The target is a Myb-like domain-containing protein from Pentapetalae.

Target sequence: MTKVWFSTYPAIPQLRRKKLPWTREEEEKLKEGFQMYSSLNEKSIPWKNILDYGESVFQKGRTPMDLKDKWRNICKGSLKL

Starting nanobody, numbered sequentially along the chain: QVQLVESGGGSVQPGESLRLSCQASGRDLDLIYMAWYRQAPGKQRELVARIDVFGSTTYGDSAWGRFTISRDNTRNTVYLQMTSLNVEDTAVYYCNGRFTSVDPDDRVYDYWGRGTQVTVSS

In silico complex, binder last:
Amino acid sequence: MTKVWFSTYPAIPQLRRKKLPWTREEEEKLKEGFQMYSSLNEKSIPWKNILDYGESVFQKGRTPMDLKDKWRNICKGSLKL
Amino acid sequence: QVQLVESGGGSVQPGESLRLSCQASGRDLDLIYMAWYRQAPGKQRELVARIDVFGSTTYGDSAWGRFTISRDNTRNTVYLQMTSLNVEDTAVYYCNGRFTSVDPDDRVYDYWGRGTQVTVSS
């Protein structure tokens, strides 16, 4: 069987934009903002407003999608339908 | 859609306890919070207790110290343990759930159960 995992060439180093790990302070601010804002908009979760709310705490470069992704990770094991 | 089904209501005497259950089922949504509300005859619906996705709880003035909300994520069920019941707790108790879409649109959905009657009388 052909083994495709072997390569005789060295791997080219890949430059990646490195996302900084979430700090405990960032996680707490995210939770605080979610609790404050998640019931204010009857139609959608205002991730942008949450980002702005925690602007002094969130590391530069965080986006609304980063907040949503982190929130979903924090909520793993919580009630889901 | 999402269905919320309450159970555990009934008639009891003052001082007794009841445990209400609310089981959620339906489409794939992320929880924001689950709550219990109640409405007595001639009164407006009022918050009894709320528990959010992080487990943080909020209690209405009438429930403080006597009622406990809790959540069982494996059964998608929220409970209201009521103790030291009195006649003023007689009401229909409604389950409420607030959820958000897993899709990028981040939509929010509110659902209500049909309610379960709790009657406290001598």
């Amino acid at each position: 069987m052909t083994k495709v995992w072997f390569s005789t060439y060295p791997a080219i180093p890949q430059l990646r934009r490195k996302k900084l790990p979430w700090t405990r302070e960032e996680e707490e601010k995210l939770k605080e903002g979610f609790q404050m804002y998640s019931s204010l908009n009857e139609k959608s979760i205002p991730w942008k407003n949450i980002l702005d709310y925690g602007e002094s705490v969130f590391q530069k470069g965080r986006t609304p999608m980063d907040l949503k992704d982190k929130w979903r990770n924090i909520c793993k094991g919580s009630l889901k339908l | 859609q999402v269905q919320l089904v309450e159970s555990g209501g009934g008639s009891v005497q003052p001082g007794e306890s009841l445990r209400l259950s609310c089981q959620a089922s339906g489409r794939d949504l992320d929880l924001i919070y689950m709550a219990w509300y109640r409405q007595a005859p001639g009164k407006q619906r009022e918050l009894v207790a709320r528990i959010d996705v992080f487990g943080s709880t909020t209690y209405g003035d009438s429930a403080w110290g006597r009622f406990t909300i809790s959540r069982d994520n494996t059964r998608n069920t929220v409970y209201l343990q009521m103790t030291s019941l009195n006649v003023e707790d007689t009401a229909v108790y409604y389950c409420n759930g607030r959820f958000t879409s897993v899709d990028p649109d981040d939509r929010v959905y509110d659902y209500w159960g049909r309610g379960t009657q709790v009657t406290v009388s001598s």

All structures and binding effects described here are computed predictions, not experimental measurements.

The first step puts glutamate in place of Thr100 and glycine in place of Val102 in the binder's CDR3. The predicted effect is positive. Thr100 lay against target Ile45 and Trp71; glutamate keeps the tryptophan contact and adds a salt bridge to target Arg72, which Gly102, unlike valine, hardly reaches. The charge pairing plausibly outweighs hydrogen bonds lost elsewhere, although neither substitution is tested alone. Both are carried forward.

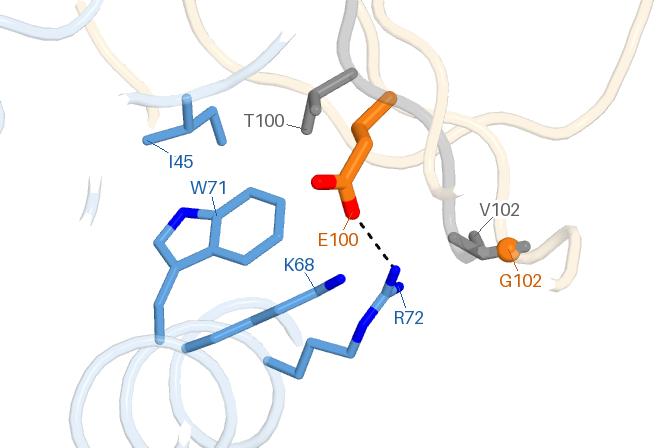
Glu100 and Gly102 near target Trp71 and Arg72, with old side chains gray, new ones orange and target residues blue. Each close-up shows one of several predicted models, with close polar atoms joined by dashes; the text counts only contacts that most of the models share.

With serine in place of Asp52 and leucine in place of Phe54 in CDR2, the modelled interface deteriorates relative to the best design so far. Both positions lose contact with target Phe34, although leucine still meets Lys31, Trp71 and Ile74. This partly aromatic patch may prefer a broad ring. Neither substitution is kept.

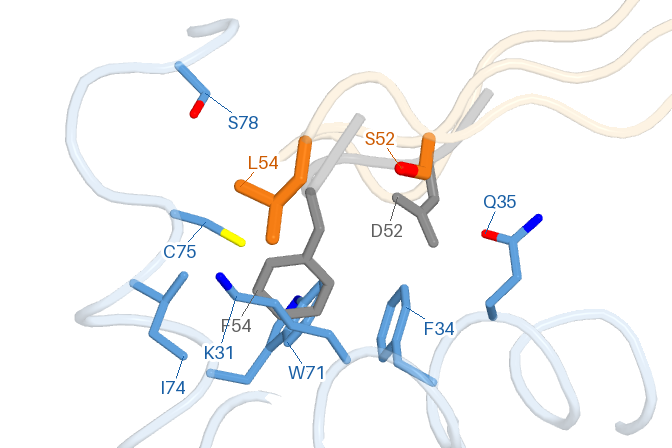
Leu54 and Ser52 with target Lys31, Phe34, Gln35, Trp71 and Ile74.

Next come arginine in place of Glu100 and aspartate in place of Arg107, both in CDR3. The predicted effect is strongly negative, and the binder cannot be placed reliably. Arg107 only grazed target Lys43, so the likelier cause is Arg100, which puts a positive charge where glutamate paired with target Arg72.

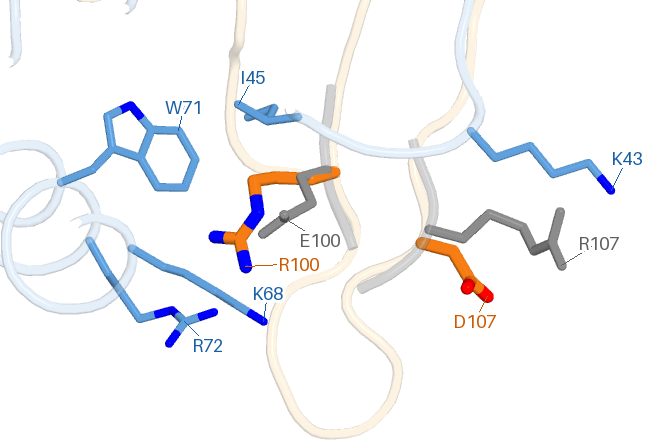
Arg100 and Asp107 with target Lys43, Lys68, Trp71 and Arg72.

Asparagine in place of Arg50 in CDR2, with serine in place of Gly102 in CDR3, makes the modelled interface deteriorate sharply. No dependable binding arrangement emerges. Arg50 only skimmed target Gln35 and Ser39, as Gly102 did Arg72, so the contacts do not explain the loss.

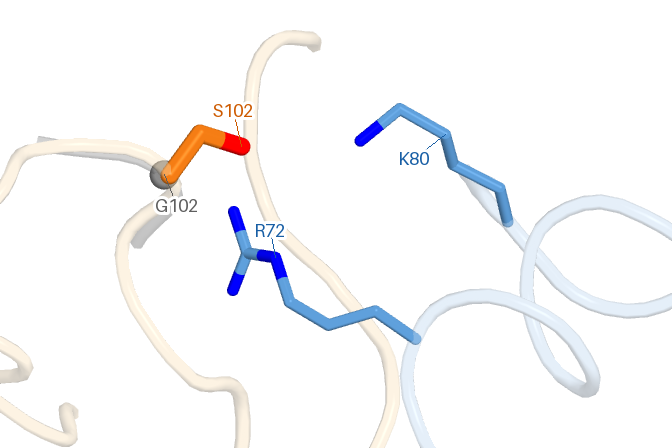
Serine in place of Gly102, with target Arg72 and Lys80.

In CDR1, glutamate in place of Asp28 and tyrosine in place of Leu31 leave the modelled interface about as good as before. Position 28 stays peripheral, while tyrosine preserves leucine's contact with target Leu79 and adds a backbone hydrogen bond to Trp71. Position 31 seems to accept another bulky side chain, but the pair is not adopted.

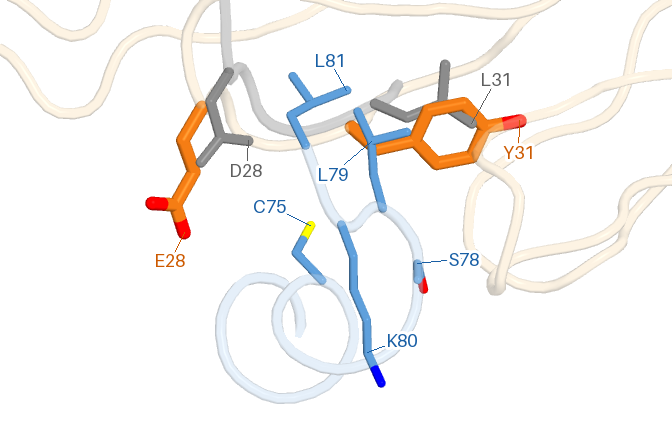
Tyr31 and Glu28 with target Leu79, Lys80 and Leu81.

The next step combines asparagine in place of Asp52, glutamate in place of Gly102 and glycine in place of Asp106. Its predicted effect is neutral. Removing the Asp106 side chain costs CDR3 salt bridges to target Lys68 and Arg72, but binder Glu100 picks up Lys68, and Asn52 gains a hydrogen bond to target Gln35. These changes may cancel out, and the best design so far stands.

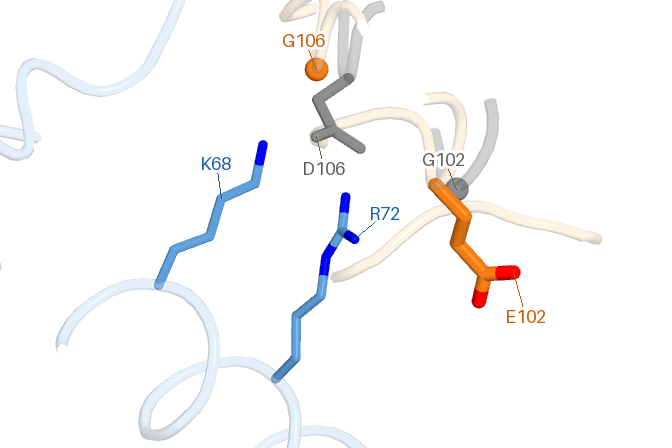
Gly106 and Glu102 with target Lys68 and Arg72.

When the binder receives proline in place of Leu31 and serine in place of Asp106, the modelled interface deteriorates severely. Its position on the target becomes uncertain. Leu31 rested on target Leu79, and proline may disturb both that contact and the CDR1 backbone. Serine cannot form aspartate's salt bridges, though the previous step tolerates their loss in different company.

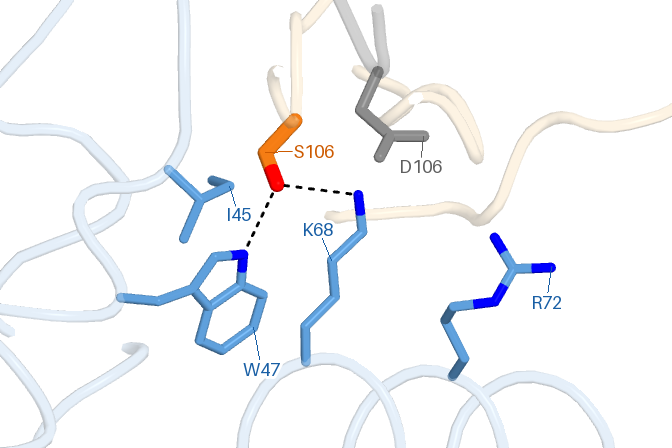
Serine in place of Asp106, with target Ile45, Trp47, Lys68 and Arg72.

Serine in place of Asp106 returns, now with glycine in place of Leu31 and methionine in place of Val53. The predicted effect is heavily negative, with no trustworthy complex to inspect. Glycine has no side chain to offer target Leu79, and methionine may be too long for the space Val53 occupied against target Phe34 and Cys75.

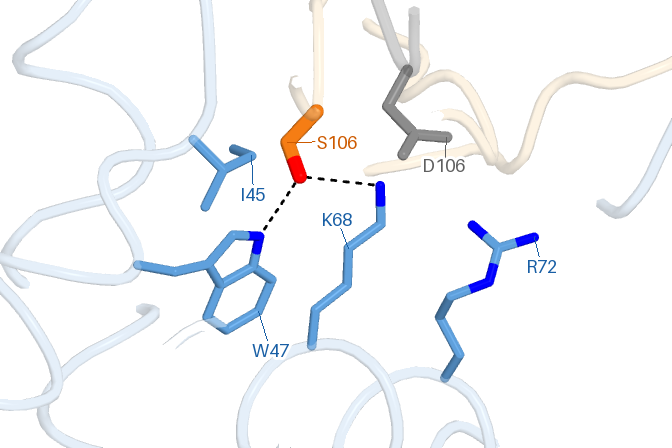
Binder Ser106 shown with target Lys68 and Arg72.

Another step brings tyrosine in place of Leu29, leucine in place of Ile32 and lysine in place of Arg107. The modelled interface deteriorates greatly, leaving the new contacts unresolved. Of the replaced residues, only Ile32 in CDR1 was closely engaged, against target Phe34 and Ile45. Its branching may matter there, but the accompanying substitutions could also be responsible.

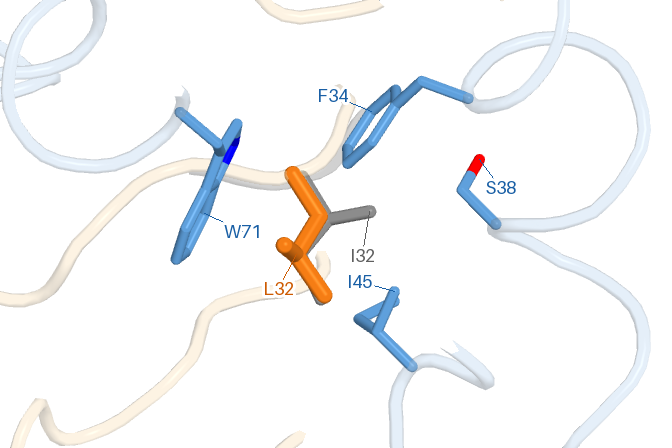
Leucine in place of Ile32, with target Phe34, Ile45 and Trp71.

CDR1 then takes threonine in place of Leu29, glycine in place of Leu31 and aspartate in place of Tyr33. The predicted effect is strongly negative, and no clear docking arrangement results. Leu31 covered target Leu79, and Tyr33 lay along target Ser38 and Ser39, so shrinking both probably removes useful packing surface.

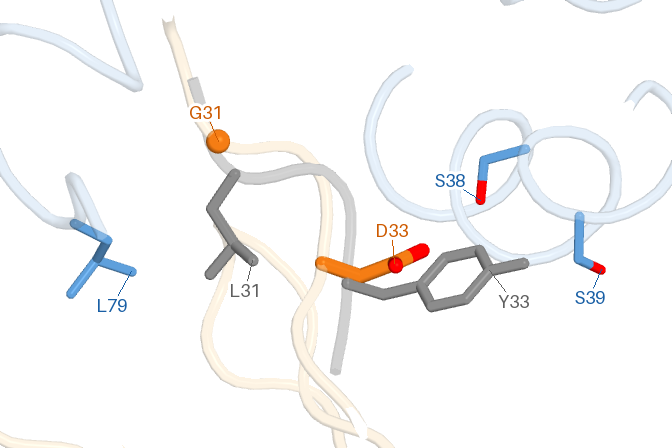
Gly31 and Asp33 with target Ser38, Ser39 and Leu79.

With phenylalanine in place of Tyr33, aspartate in place of Arg50 and lysine in place of Arg107, the predicted effect is negative. The binder's placement is again doubtful. Position 33 loses its hydroxyl near target Ser38 and Ser39, and position 50 reverses charge. Neither arginine had much contact with the target, so an indirect effect on the binder's loops is possible. Only the first step's substitutions remain in the best design so far.

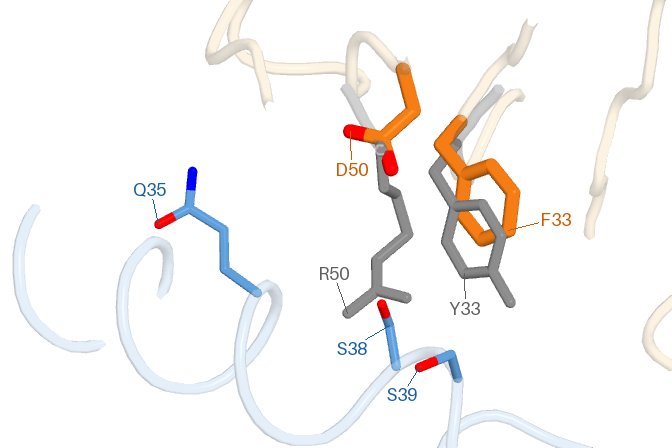
Phe33 and Asp50 with target Gln35, Ser38 and Ser39.

Phenylalanine in place of Leu29 is next paired with serine in place of Val53. The modelled interface improves greatly. Leu29 only brushed the end of the target chain, whereas Phe29 settles against Leu81, with a hydrogen bond between their backbones. Ser53 trades valine's contacts with target Phe34 and Cys75 for a hydrogen bond to Trp71, a role suited to its small hydroxyl-bearing side chain. Binder Glu100 and Asp103 also gain salt bridges to target Lys68 and Arg72, respectively. Either substitution could drive the gain, and both are carried forward.

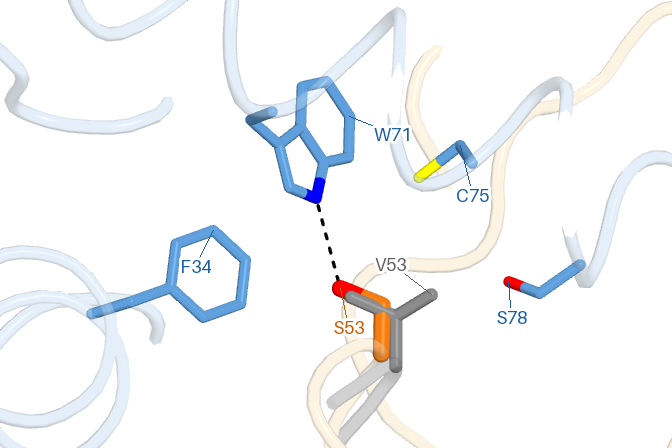
Serine in place of Val53, with target Phe34, Trp71, Cys75 and Ser78.

On this new background come serine in place of Arg50, glycine in place of Ser53 and glycine in place of Asp106. The predicted effect is sharply negative, with no reliable fit to the target. The glycines remove the side chains that hydrogen-bonded to target Trp71 and paired with Lys68 and Arg72, and they may also loosen their loops.

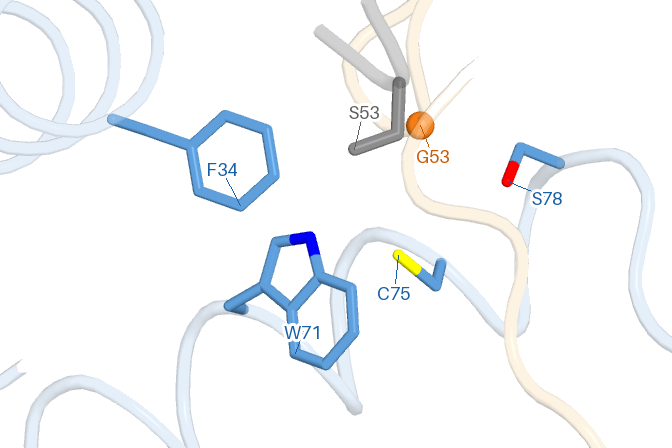
Glycine in place of Ser53, with target Phe34, Trp71 and Cys75.

In CDR2, phenylalanine in place of Ser53 and glutamine in place of Phe54 make the modelled interface deteriorate drastically. The new contacts are uncertain, but the old ones suggest why. Phe54 nestled among target Leu30, Lys31, Phe34, Trp71 and Ile74, a largely hydrophobic setting ill suited to a polar amide. A ring at position 53 also lacks serine's hydroxyl and may crowd the site.

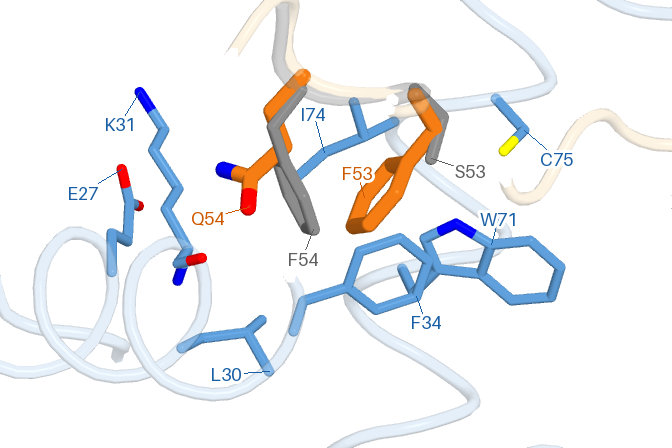
Gln54 and Phe53, laid onto the earlier design's pose, with target Leu30, Phe34, Trp71 and Ile74.

For tyrosine in place of Phe54 together with glutamine in place of Val108, the predicted effect is strongly negative. No convincing complex is obtained. Tyrosine may bury a hydroxyl in the same hydrophobic patch. Glutamine could instead unsettle CDR3, where Val108 sat against target Lys43 and Ser44 and shared a backbone hydrogen bond with Lys43. The best design so far is unchanged.

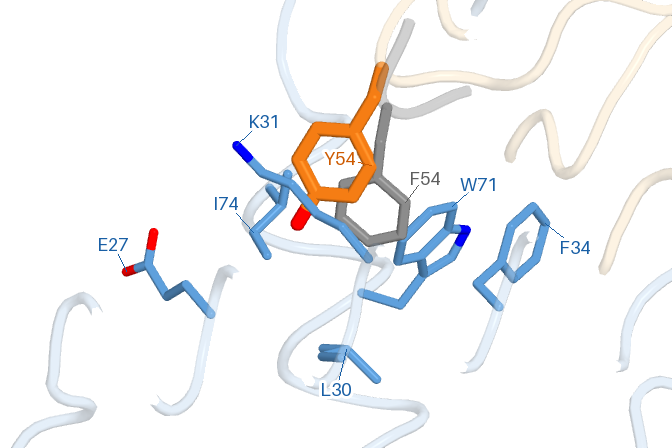
Tyrosine in place of Phe54, with target Leu30, Lys31, Phe34, Trp71 and Ile74.

The binder next receives methionine in place of Asp30, glutamine in place of Thr57 and arginine in place of Asp103, one in each CDR. The modelled interface improves. Both aspartates give up salt bridges to target Arg72, which still pairs with binder Glu100 and Asp106. Met30 spreads across target Trp71, Arg72 and Cys75, Gln57 retains a backbone hydrogen bond to target Gln35, and Arg103 makes little contact. Broader nonpolar packing may help, as may new hydrogen bonds from binder Asn76 and Arg98 to the target backbone, but no single substitution can be credited. All three are kept.

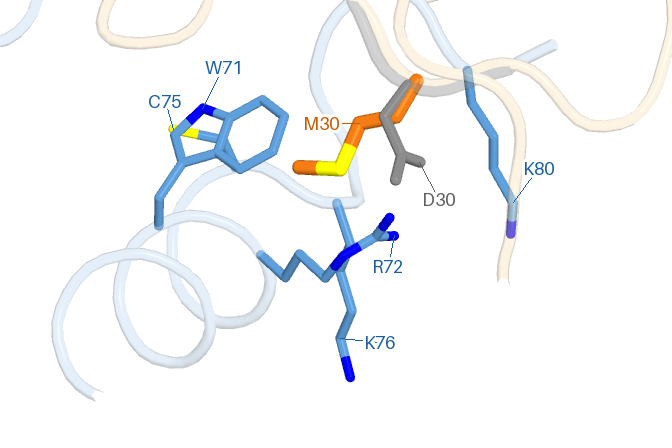
Methionine in place of Asp30, with target Trp71, Arg72 and Cys75.

The overall best design carries Phe29, Met30, Ser53, Gln57, Glu100, Gly102 and Arg103, and its modelled interface is confidently placed and greatly improved over the start.

Final sequence: QVQLVESGGGSVQPGESLRLSCQASGRDFMLIYMAWYRQAPGKQRELVARIDSFGSQTYGDSAWGRFTISRDNTRNTVYLQMTSLNVEDTAVYYCNGRFESGRPDDRVYDYWGRGTQVTVSS

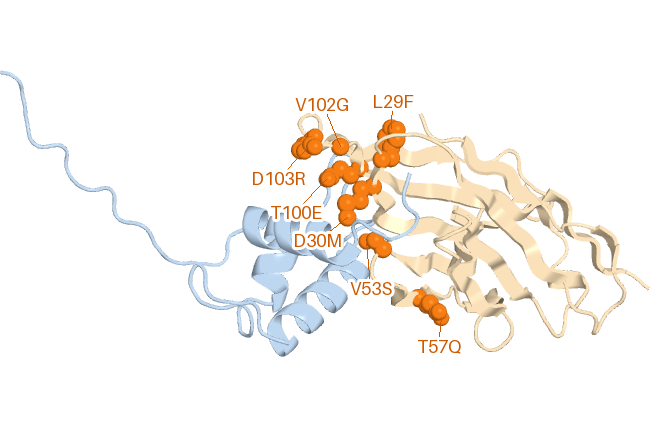
The whole final complex, with the target pale blue, the binder pale orange and side chains that differ from the start as orange spheres.

The predictions favor a binder that covers the target's hydrophobic face around Phe34, Trp71 and Cys75. The best combination uses phenylalanine at 54, isoleucine at 32, methionine at 30 and a small hydrogen-bonding serine at 53. Near the target's Leu79 and Leu81, they favor bulky side chains at binder positions 29 and 31, supported by Phe99 and the framework. Target Lys68 and Arg72 are best met by acidic residues, here Glu100 and Asp106, although the acids at 30 and 103 can go. Binder Tyr33, Arg98 and Val108 hold the target loop from Ser38 to Ser44.

The predictions disfavor combinations that replace Phe54, put a positive charge at 100, place glycine or proline at 31, or put glycine or a large residue at 53. Changes involving Ile32, Tyr33, Arg50, Arg107 or Val108 also fare poorly. Because every step alters several residues, these preferences are inferences from combinations.